Mutating a nanobody against a colicin D immunity domain

The site posed a mixed chemical problem: acidic side chains, which prefer water or a polar partner, lay among tyrosine rings and methionines that offered nonpolar surface. The target was the colicin D immunity protein domain-containing protein from Thermoanaerobacterium, and the binder was a nanobody. All structures and binding changes described here were computed, and none was observed in an experiment.

Target sequence: MSNVAMQLIEICRKYVNNNLNINEFIEDFQVLYEQKQDLLTDEEMSLFDDIYMACEYYEQDENIRNEYHLYIGENELRQKVQKLVKKLAA

Starting nanobody: QVQLQESGGGLVQPGGSLRLSCAASGFIFGRYRLSWVRQAPGEGREWVSDINPDGGEIFYADSVKGRFTIARDNVKNTLYLLMDSLKSDDTAVYYCARGLPGVPGSDISTFRHWGQGTQVTVSS

Structure prediction before any mutation:
């Protein structure tokens, strides 16, 4: 994995392990991804872009989530991040 | 960083035309819905138009239908608004904004990334 990819997965691990709350995770992940995505391989970008987009569709307001079906809550975001962490740990 | 930079505004007489551009960087341009939103002096922001990622679905506010054309160039990472038959009511700061596929661009409260705007003034 590239150095940027290792930094992104470490942010994901911190979130999964409850060392970051959801708002801290989203900020740390998206800022790093936005700043350094050009340093990722195409394969890495595809994987981490899925997490970036999940952060974009995260919405804490249940009324808004009920109005737009593509919005997701914390449980779904956490599950997507957990899947990526498990996939890359193998 | 996500960056959106509008240009092409200016002073024009009623009936005139302008072409606005929005240069984008810091994200995968072709994955996002893009919108034009305007703010007239002393007014709230008004959604104008939006275009889906591949350019196949385009929407306009009723106030601009038939006069404005939105387009995107996913090779040059640029969004355009061609404005024809301009009226004094079109005077505003025009912003480009990045939206999400599947979320209506007309709900501007969902936008998290905005350009700085370009002034369009229609003077008679």
């Amino acid at each position: 994995m590239s150095n940027v990819a290792m930094q992104l997965i470490e942010i994901c691990r911190k979130y999964v392990n409850n060392n970051l709350n959801i708002n801290e995770f989203i900020e740390d992940f998206q800022v790093l991804y936005e700043q350094k995505q050009d340093l990722l391989t195409d394969e890495e970008m595809s994987l981490f872009d899925d997490i970036y987009m999940a952060c974009e569709y995260y919405e804490q307001d249940e009324n808004i989530r009920n109005e737009y079906h593509l919005y997701i809550g914390e449980n779904e975001l956490r599950q997507k991040v957990q899947k990526l962490v498990k996939k890359l740990a193998a | 960083q996500v960056q959106l930079q509008e240009s092409g505004g200016g002073l024009v007489q009623p009936g005139g035309s302008l072409r606005l551009s929005c240069a984008a960087s810091g994200f995968i341009f072709g994955r996002y819905r893009l919108s034009w939103v305007r703010q007239a002096p002393g007014e709230g922001r008004e959604w104008v138009s939006d275009i889906n990622p591949d350019g196949g679905e385009i929407f306009y506010a009723d106030s601009v239908k038939g006069r404005f054309t939105i387009a995107r160039d996913n090779v040059k990472n640029t969004l355009y608004l061609l404005m024809d038959s301009l009226k004094s009511d079109d005077t505003a700061v025009y912003y480009c904004a990045r939206g999400l596929p599947g979320v209506p661009g007309s709900d501007i409260s969902t936008f998290r990334h905005w350009g700085q705007g370009t002034q369009v003034t229609v003077s008679s």

Residues were numbered sequentially along each chain, without an antibody scheme. Each step mutated the baseline, meaning the best design up to that point.

Step 1 made Y32S in CDR1, where Tyr32 rested against the target's Met53. The variant behaved in the prediction as a compromised binder and was dropped. It could not be placed reliably on the target, perhaps because serine was too small to replace the ring.

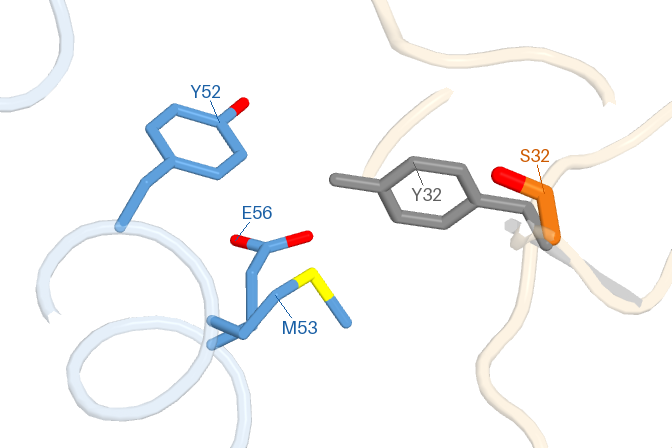
Y32S laid onto the earlier pose, with the old side chain gray, the new one orange, and target Tyr52, Met53 and Glu56 blue. The close-ups each come from a single predicted structure, whose polar contacts are dashed; the text goes by what most predictions agree on, which may be fewer bonds.

Step 2 made S109R in CDR3, where Ser109 had no consistent partner. Compared with the baseline, it was predicted to enhance affinity, and it was kept. Arg109 lay against target Ile64 and formed a salt bridge with Glu67, while binder Arg31 gained contact with target Met53, and binder Thr110 with target Tyr71. The longer side chain probably reached surface that serine could not.

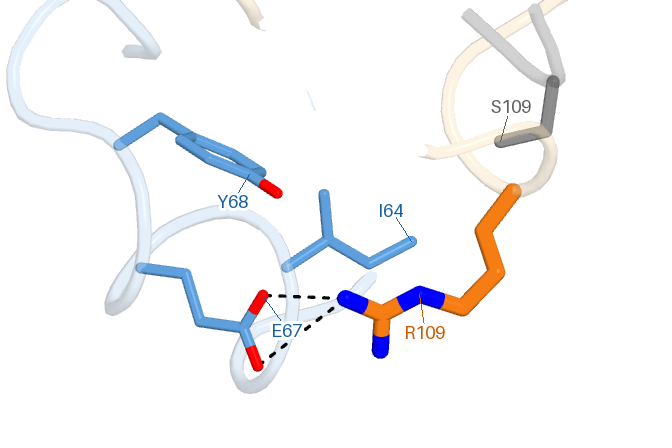
S109R with target Ile64, Glu67 and Tyr68.

Step 3 combined Y32F and R109Q. Tyr32 now touched and hydrogen-bonded to target Glu56, and Arg109 engaged target Ile64 and Glu67. The modelled complex was likely tighter than with the baseline, and both mutations were carried forward. Phe32 nestled against target Tyr52, Met53 and Glu56, whereas Gln109 only grazed target Tyr68. Binder Ile28 gained target Tyr33, Gln37 and Tyr52. CDR3 lost some tyrosine contacts, but its Asp107 also escaped the like charge of target Glu67. Closer CDR1 packing or reduced repulsion may have helped, though neither mutation could be credited alone.

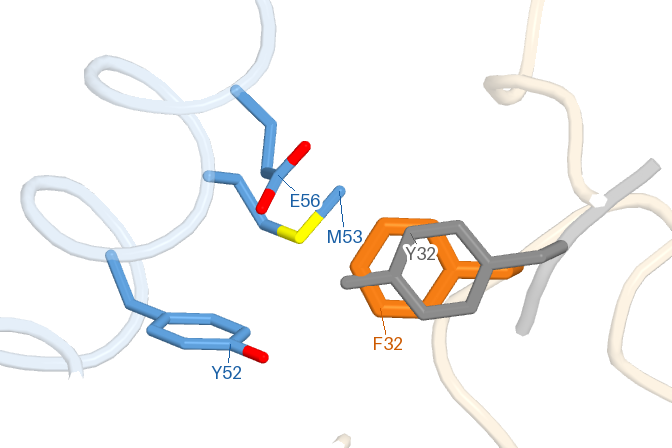
Y32F with target Tyr52, Met53 and Glu56.

Step 4 made F32K, replacing the ring that met target Tyr52, Met53 and Glu56. In the prediction this greatly hindered binding, and it was discarded. No dependable bound arrangement emerged. Despite the nearby acid, a flexible, charged chain was probably a poor substitute for a flat nonpolar ring.

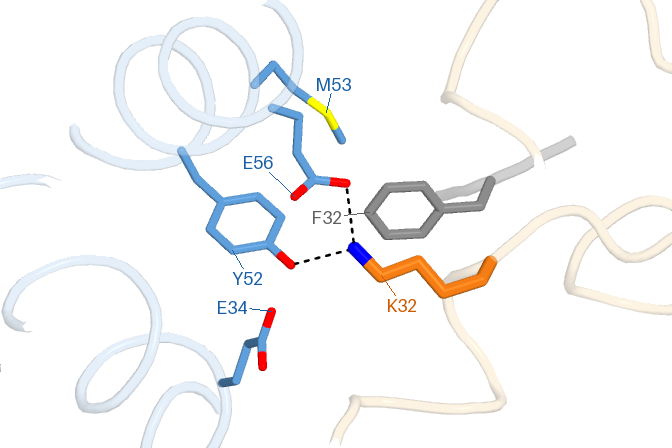
F32K with target Glu34, Tyr52, Met53 and Glu56.

Step 5 paired R31K with R112I. Arg31 had a salt bridge to target Asp49 and touched Met53; Arg112 had one to target Glu59 and hydrogen-bonded to the backbone of Glu56 and Tyr58. The variant was modelled as a severely compromised binder and was not kept. Lys31 retained the salt bridge but lost Met53, and Ile112 found no lasting partner. Losing the polar bonds of Arg112 was a plausible cause, although the mutations were not separated.

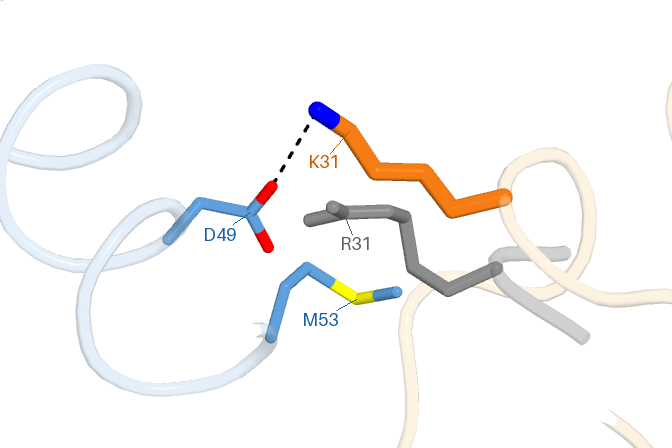
R31K with target Asp49 and Met53.

Step 6 made L100P in CDR3, where Leu100 lay against target Glu56, Tyr57 and Tyr71. It was predicted to reduce affinity sharply, so the baseline stood. The binder's placement became uncertain. Proline probably both removed leucine's reach and constrained the loop backbone.

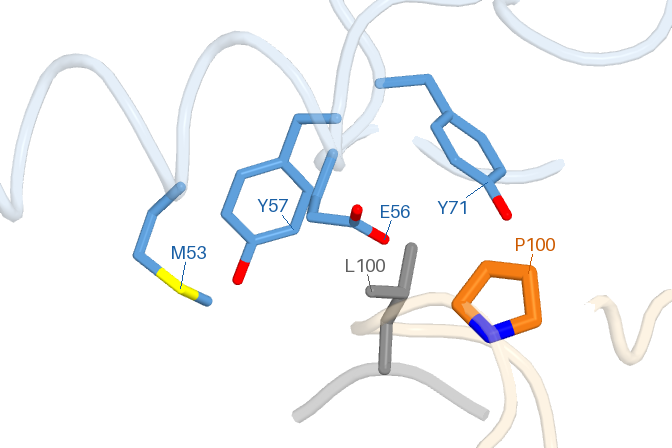
L100P with target Met53, Glu56, Tyr57 and Tyr71.

Step 7 made G26H in CDR1, where Gly26 only brushed target Glu34. The computed complex was likely about as tight as before, and glycine stayed. His26 made the same glancing contact, suggesting a peripheral position.

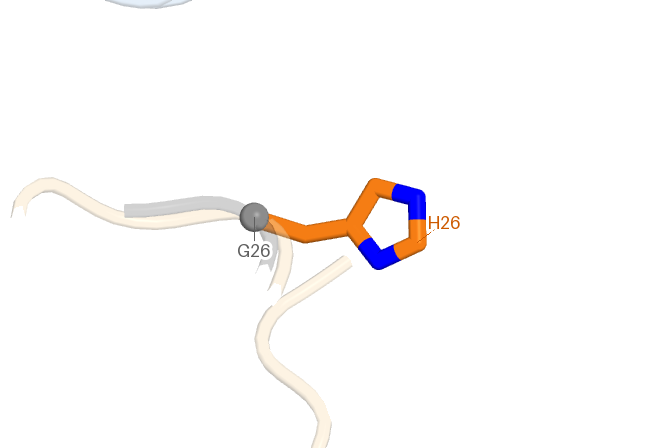
G26H, with no target residue near enough to be drawn.

Step 8 combined G26N and V103W. Gly26 skimmed target Glu34, and Val103 in CDR3 lightly touched target Tyr57, Leu70 and Tyr71. The pair strongly hindered predicted binding and was dropped. Asn26 stayed marginal, while Trp103 pressed against target Tyr68, Leu70 and Tyr71. Binder Leu100 lost Tyr71, binder Asp107 lost Tyr68, and the backbone hydrogen bond to Tyr57 passed from binder Pro101 to Gly102. The bulky indole may have displaced its own loop, but a cost from Asn26 could not be excluded.

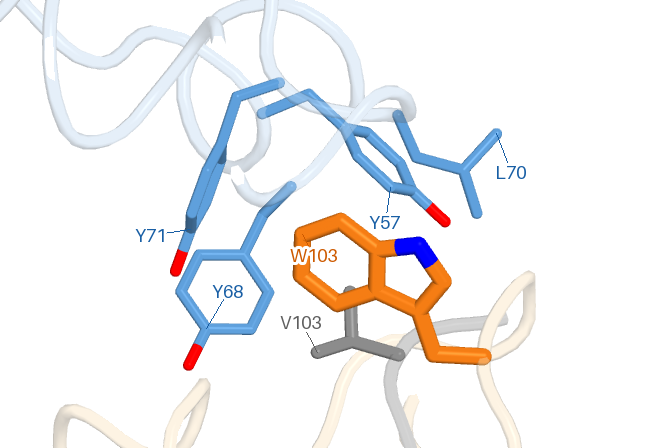
V103W with target Tyr57, Tyr68, Leu70 and Tyr71.

Step 9 made L100M at the leucine touching target Glu56, Tyr57 and Tyr71. The variant was computed to be a weaker binder and was set aside. Met100 kept Glu56 and Tyr57 but not Tyr71, and binder Arg112 lost its bond to the backbone of target Tyr58. An unbranched, flexible chain may have filled this space less snugly.

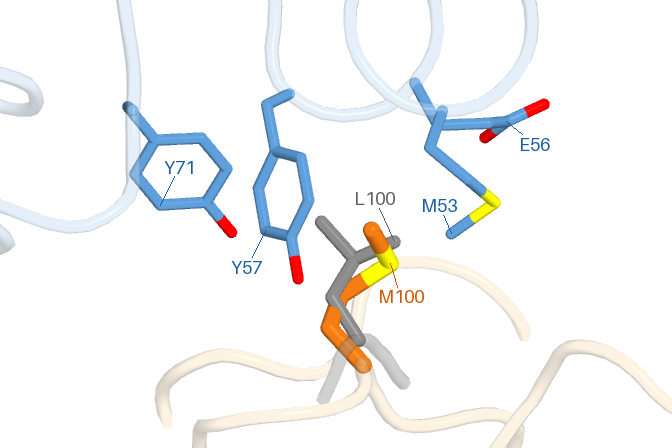
L100M with target Met53, Glu56, Tyr57 and Tyr71.

Step 10 paired P101M with D107Y in CDR3. The Pro101 backbone hydrogen-bonded to target Tyr57, and Asp107 leaned on target Tyr68. The modelled complex was likely much looser, and neither mutation was kept. Both local contacts survived, yet the binder shifted. Its Ile28 lost target Tyr33, Gln37 and Tyr52, while its Val2, Arg98 and Val103 gained target Glu34, Tyr52 and Tyr71, respectively. A change in CDR3 shape may thus have unseated CDR1.

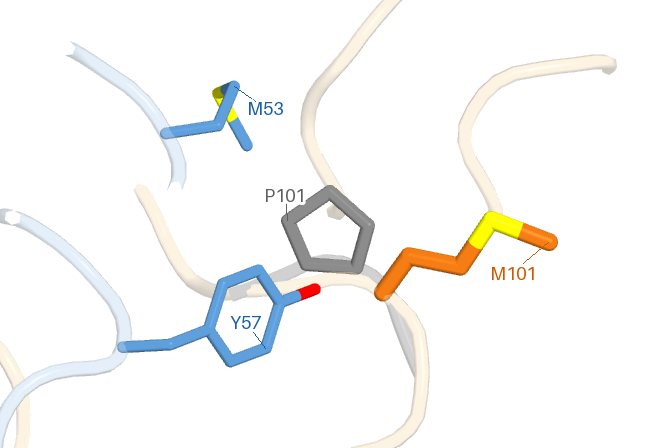
P101M with target Met53 and Tyr57.

Step 11 made F32S at the ring lying against target Tyr52, Met53 and Glu56. It was predicted to reduce affinity greatly and was rejected. As with serine in step 1, no trustworthy complex resulted, which again pointed to a need for an aromatic ring.

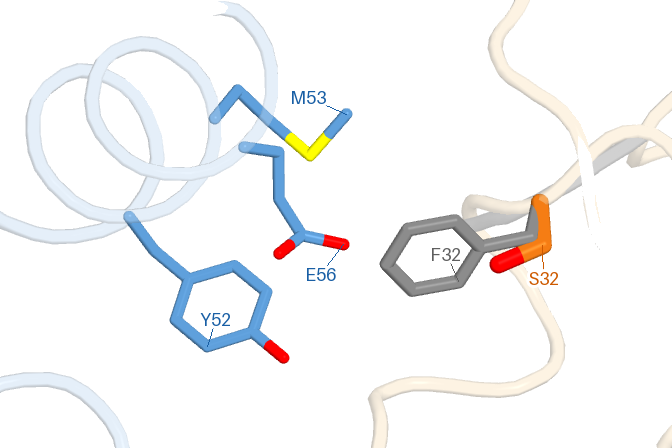
F32S with target Tyr52, Met53 and Glu56.

Step 12 made L100F, again at the leucine contacting target Glu56, Tyr57 and Tyr71. It was roughly binding-neutral in the prediction, so leucine remained. Phe100 held those partners and added target Leu70. Binder Gln109, Thr110 and Arg112 gained target Tyr68, Leu70 and Tyr71, respectively, but binder Pro101 lost its hydrogen bond and Asp107 its contact with Tyr68. Gains and losses apparently cancelled.

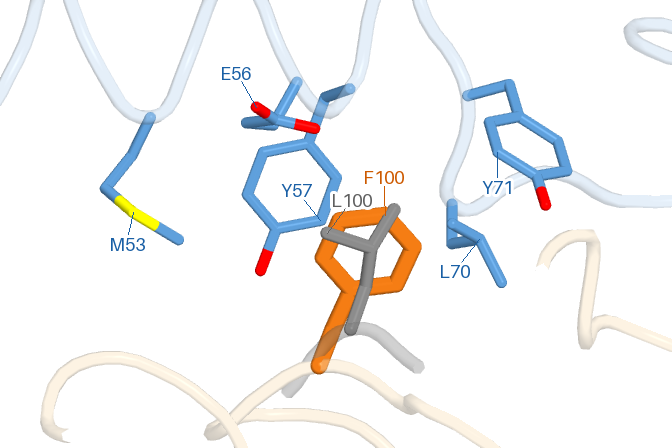
L100F with target Met53, Glu56, Tyr57, Leu70 and Tyr71.

Step 13 combined R31M and R98Y. Arg31 touched target Met53 and formed a salt bridge with Asp49, and Arg98 in CDR3 formed another with target Glu56. The variant behaved as a badly compromised binder in the computation and was dropped. No convincing placement was found, possibly because both positive charges had been removed opposite an acidic surface.

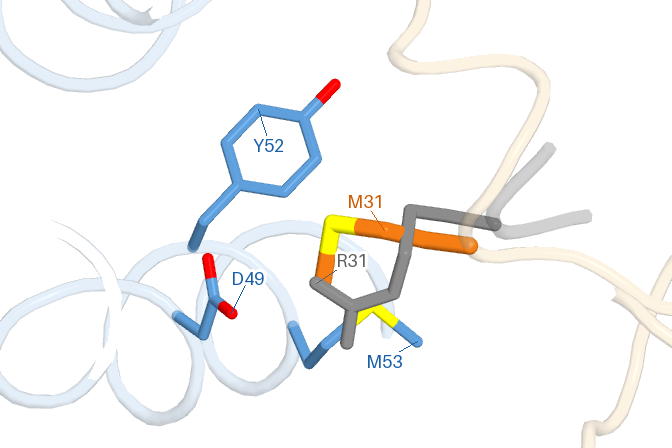
R31M with target Asp49, Tyr52 and Met53.

Step 14 applied R31W and R98Y to the same arginines, the partners of target Asp49 and Glu56. The pair was predicted to reduce affinity steeply, and the baseline stayed. The binder adopted a different pose. Trp31 lay against target Asp50, Met53, Ala54, Tyr57 and Lys80, with a backbone hydrogen bond to Tyr57, and Tyr98 hydrogen-bonded to target Asp49. These contacts seemingly could not replace the salt-bridged arrangement.

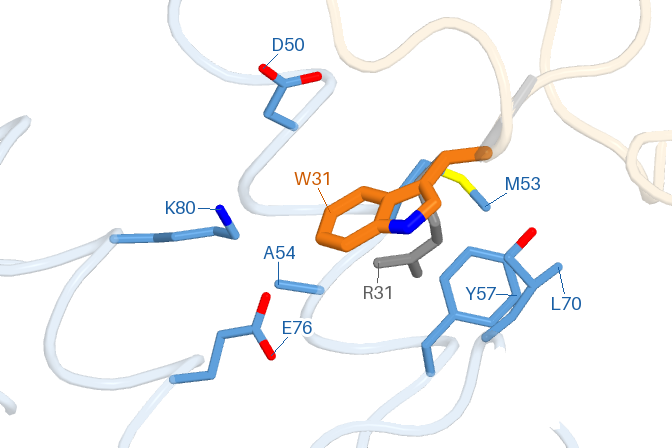
R31W, with the old binder laid onto the new pose, near target Asp50, Met53, Ala54, Tyr57 and Lys80.

Step 15 made R112P at the arginine that bound target Glu59 and the backbone of Glu56 and Tyr58. The predicted complex was likely far looser, and arginine was retained. The binder had no well-defined position on the target. Proline could supply neither the charge nor the hydrogen bonds, and it may also have distorted the loop.

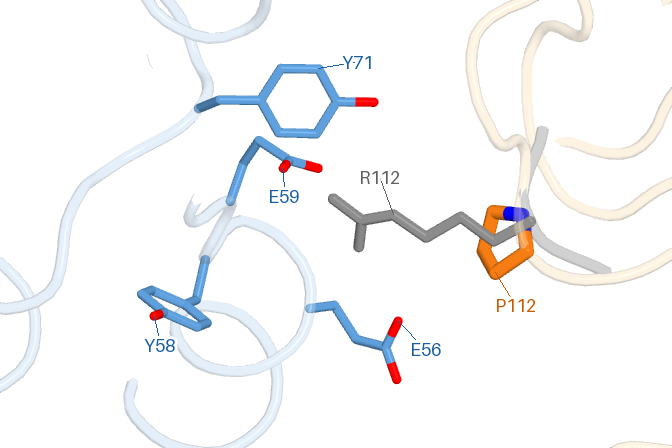
R112P laid onto the earlier pose, with target Glu56, Tyr58, Glu59 and Tyr71.

Step 16 made I28H in CDR1, where Ile28 sat among target Tyr33, Glu34, Gln37 and Tyr52. It hindered modelled binding and was not kept. His28 merely brushed target Gln37 and Asp49, and binder Leu100 lost target Tyr71. Gains elsewhere, including a salt bridge from binder Arg31 to target Asp50, apparently did not repay the lost nonpolar packing.

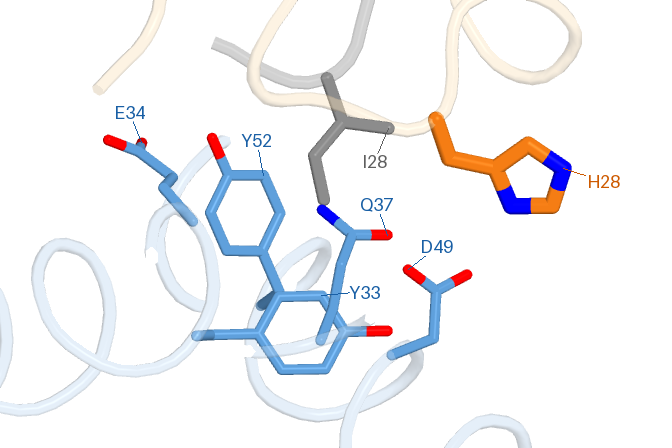
I28H with target Tyr33, Glu34, Gln37, Asp49 and Tyr52.

Step 17 made V103F at the valine that lightly touched target Tyr57, Leu70 and Tyr71. The variant behaved as an improved binder in the prediction and became the baseline. Phe103 settled against those residues and target Tyr68, although binder Leu100 lost Tyr71 and binder Asp107 lost Tyr68. Unlike in the tryptophan variant, Pro101 kept its hydrogen bond. A phenyl ring probably filled this tyrosine-rich patch with less disturbance to the loop.

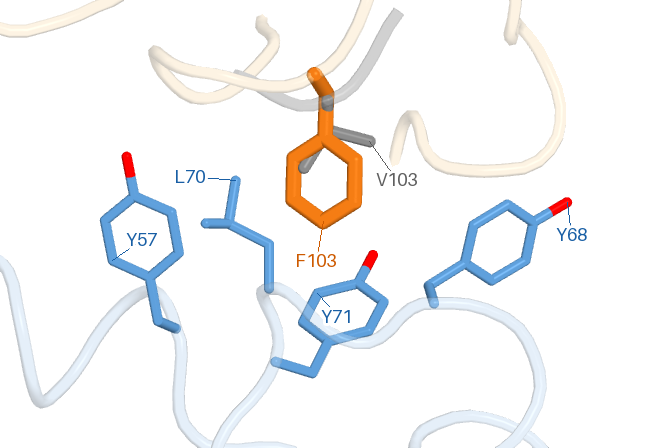
V103F with target Tyr57, Tyr68, Leu70 and Tyr71.

Step 18 made L100R, with Leu100 now touching target Glu56 and Tyr57. It was predicted to reduce affinity drastically and was discarded. No reliable complex emerged. The position probably needed a nonpolar side chain, even beside a glutamate.

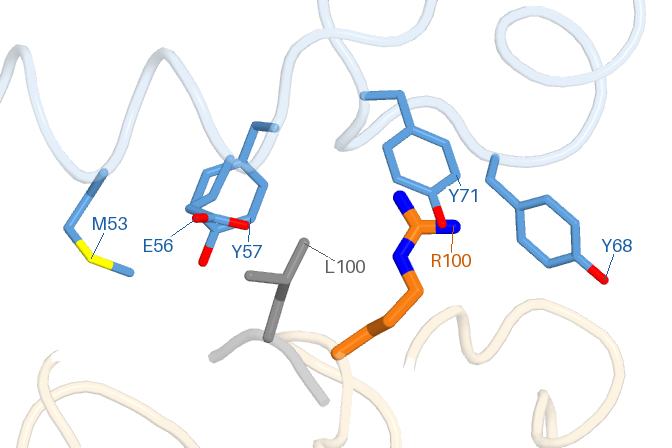
L100R laid onto the earlier pose, with target Met53, Glu56, Tyr57, Tyr68 and Tyr71.

The best design overall came from step 17. It differed from the start by Y32F, V103F and S109Q, had a confidently modelled interface, and was predicted to bind far better than the starting nanobody.

Final sequence: QVQLQESGGGLVQPGGSLRLSCAASGFIFGRFRLSWVRQAPGEGREWVSDINPDGGEIFYADSVKGRFTIARDNVKNTLYLLMDSLKSDDTAVYYCARGLPGFPGSDIQTFRHWGQGTQVTVSS

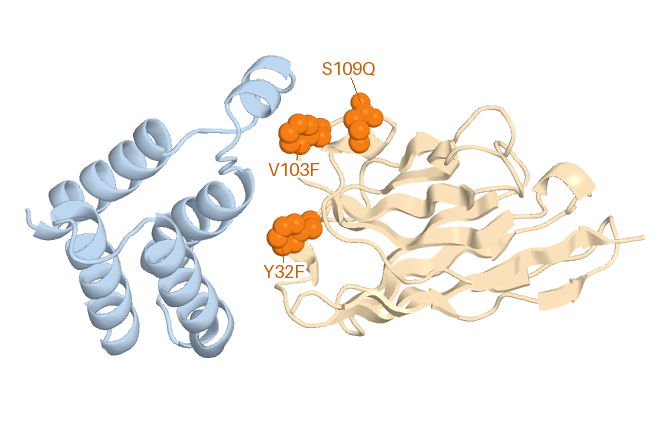
The final complex, with the target pale blue, the binder pale orange and the side chains that differ from the start as orange spheres.

Overall, the predictions favored nonpolar packing supported by arginines. In CDR1, they favored an aliphatic Ile28 against target Tyr33, Glu34, Gln37 and Tyr52, and an aromatic Phe32 against target Tyr52, Met53 and Glu56. In CDR3, they favored leucine at position 100, where phenylalanine did about as well, and Phe103 among target Tyr57, Tyr68, Leu70 and Tyr71. Binder Arg31, Arg98 and Arg112 paired with target Asp49, Glu56 and Glu59, respectively, although only Arg112 was mutated alone. Hydrogen bonds completed the interface, from the binder's Pro101 backbone, Gln109 and Thr110 backbone to target Tyr57, Tyr68 and Tyr71.

The predictions disfavored serine or lysine at binder position 32, histidine at 28, and proline, methionine or arginine at 100. They also went against every variant that replaced Arg31, Arg98 or Arg112, and against the pairs G26N with V103W and P101M with D107Y. Histidine at 26 offered nothing. Acidic as the site was, positive charge did not substitute for nonpolar packing, and added bulk appeared to pay only where the surrounding loop largely kept its hold.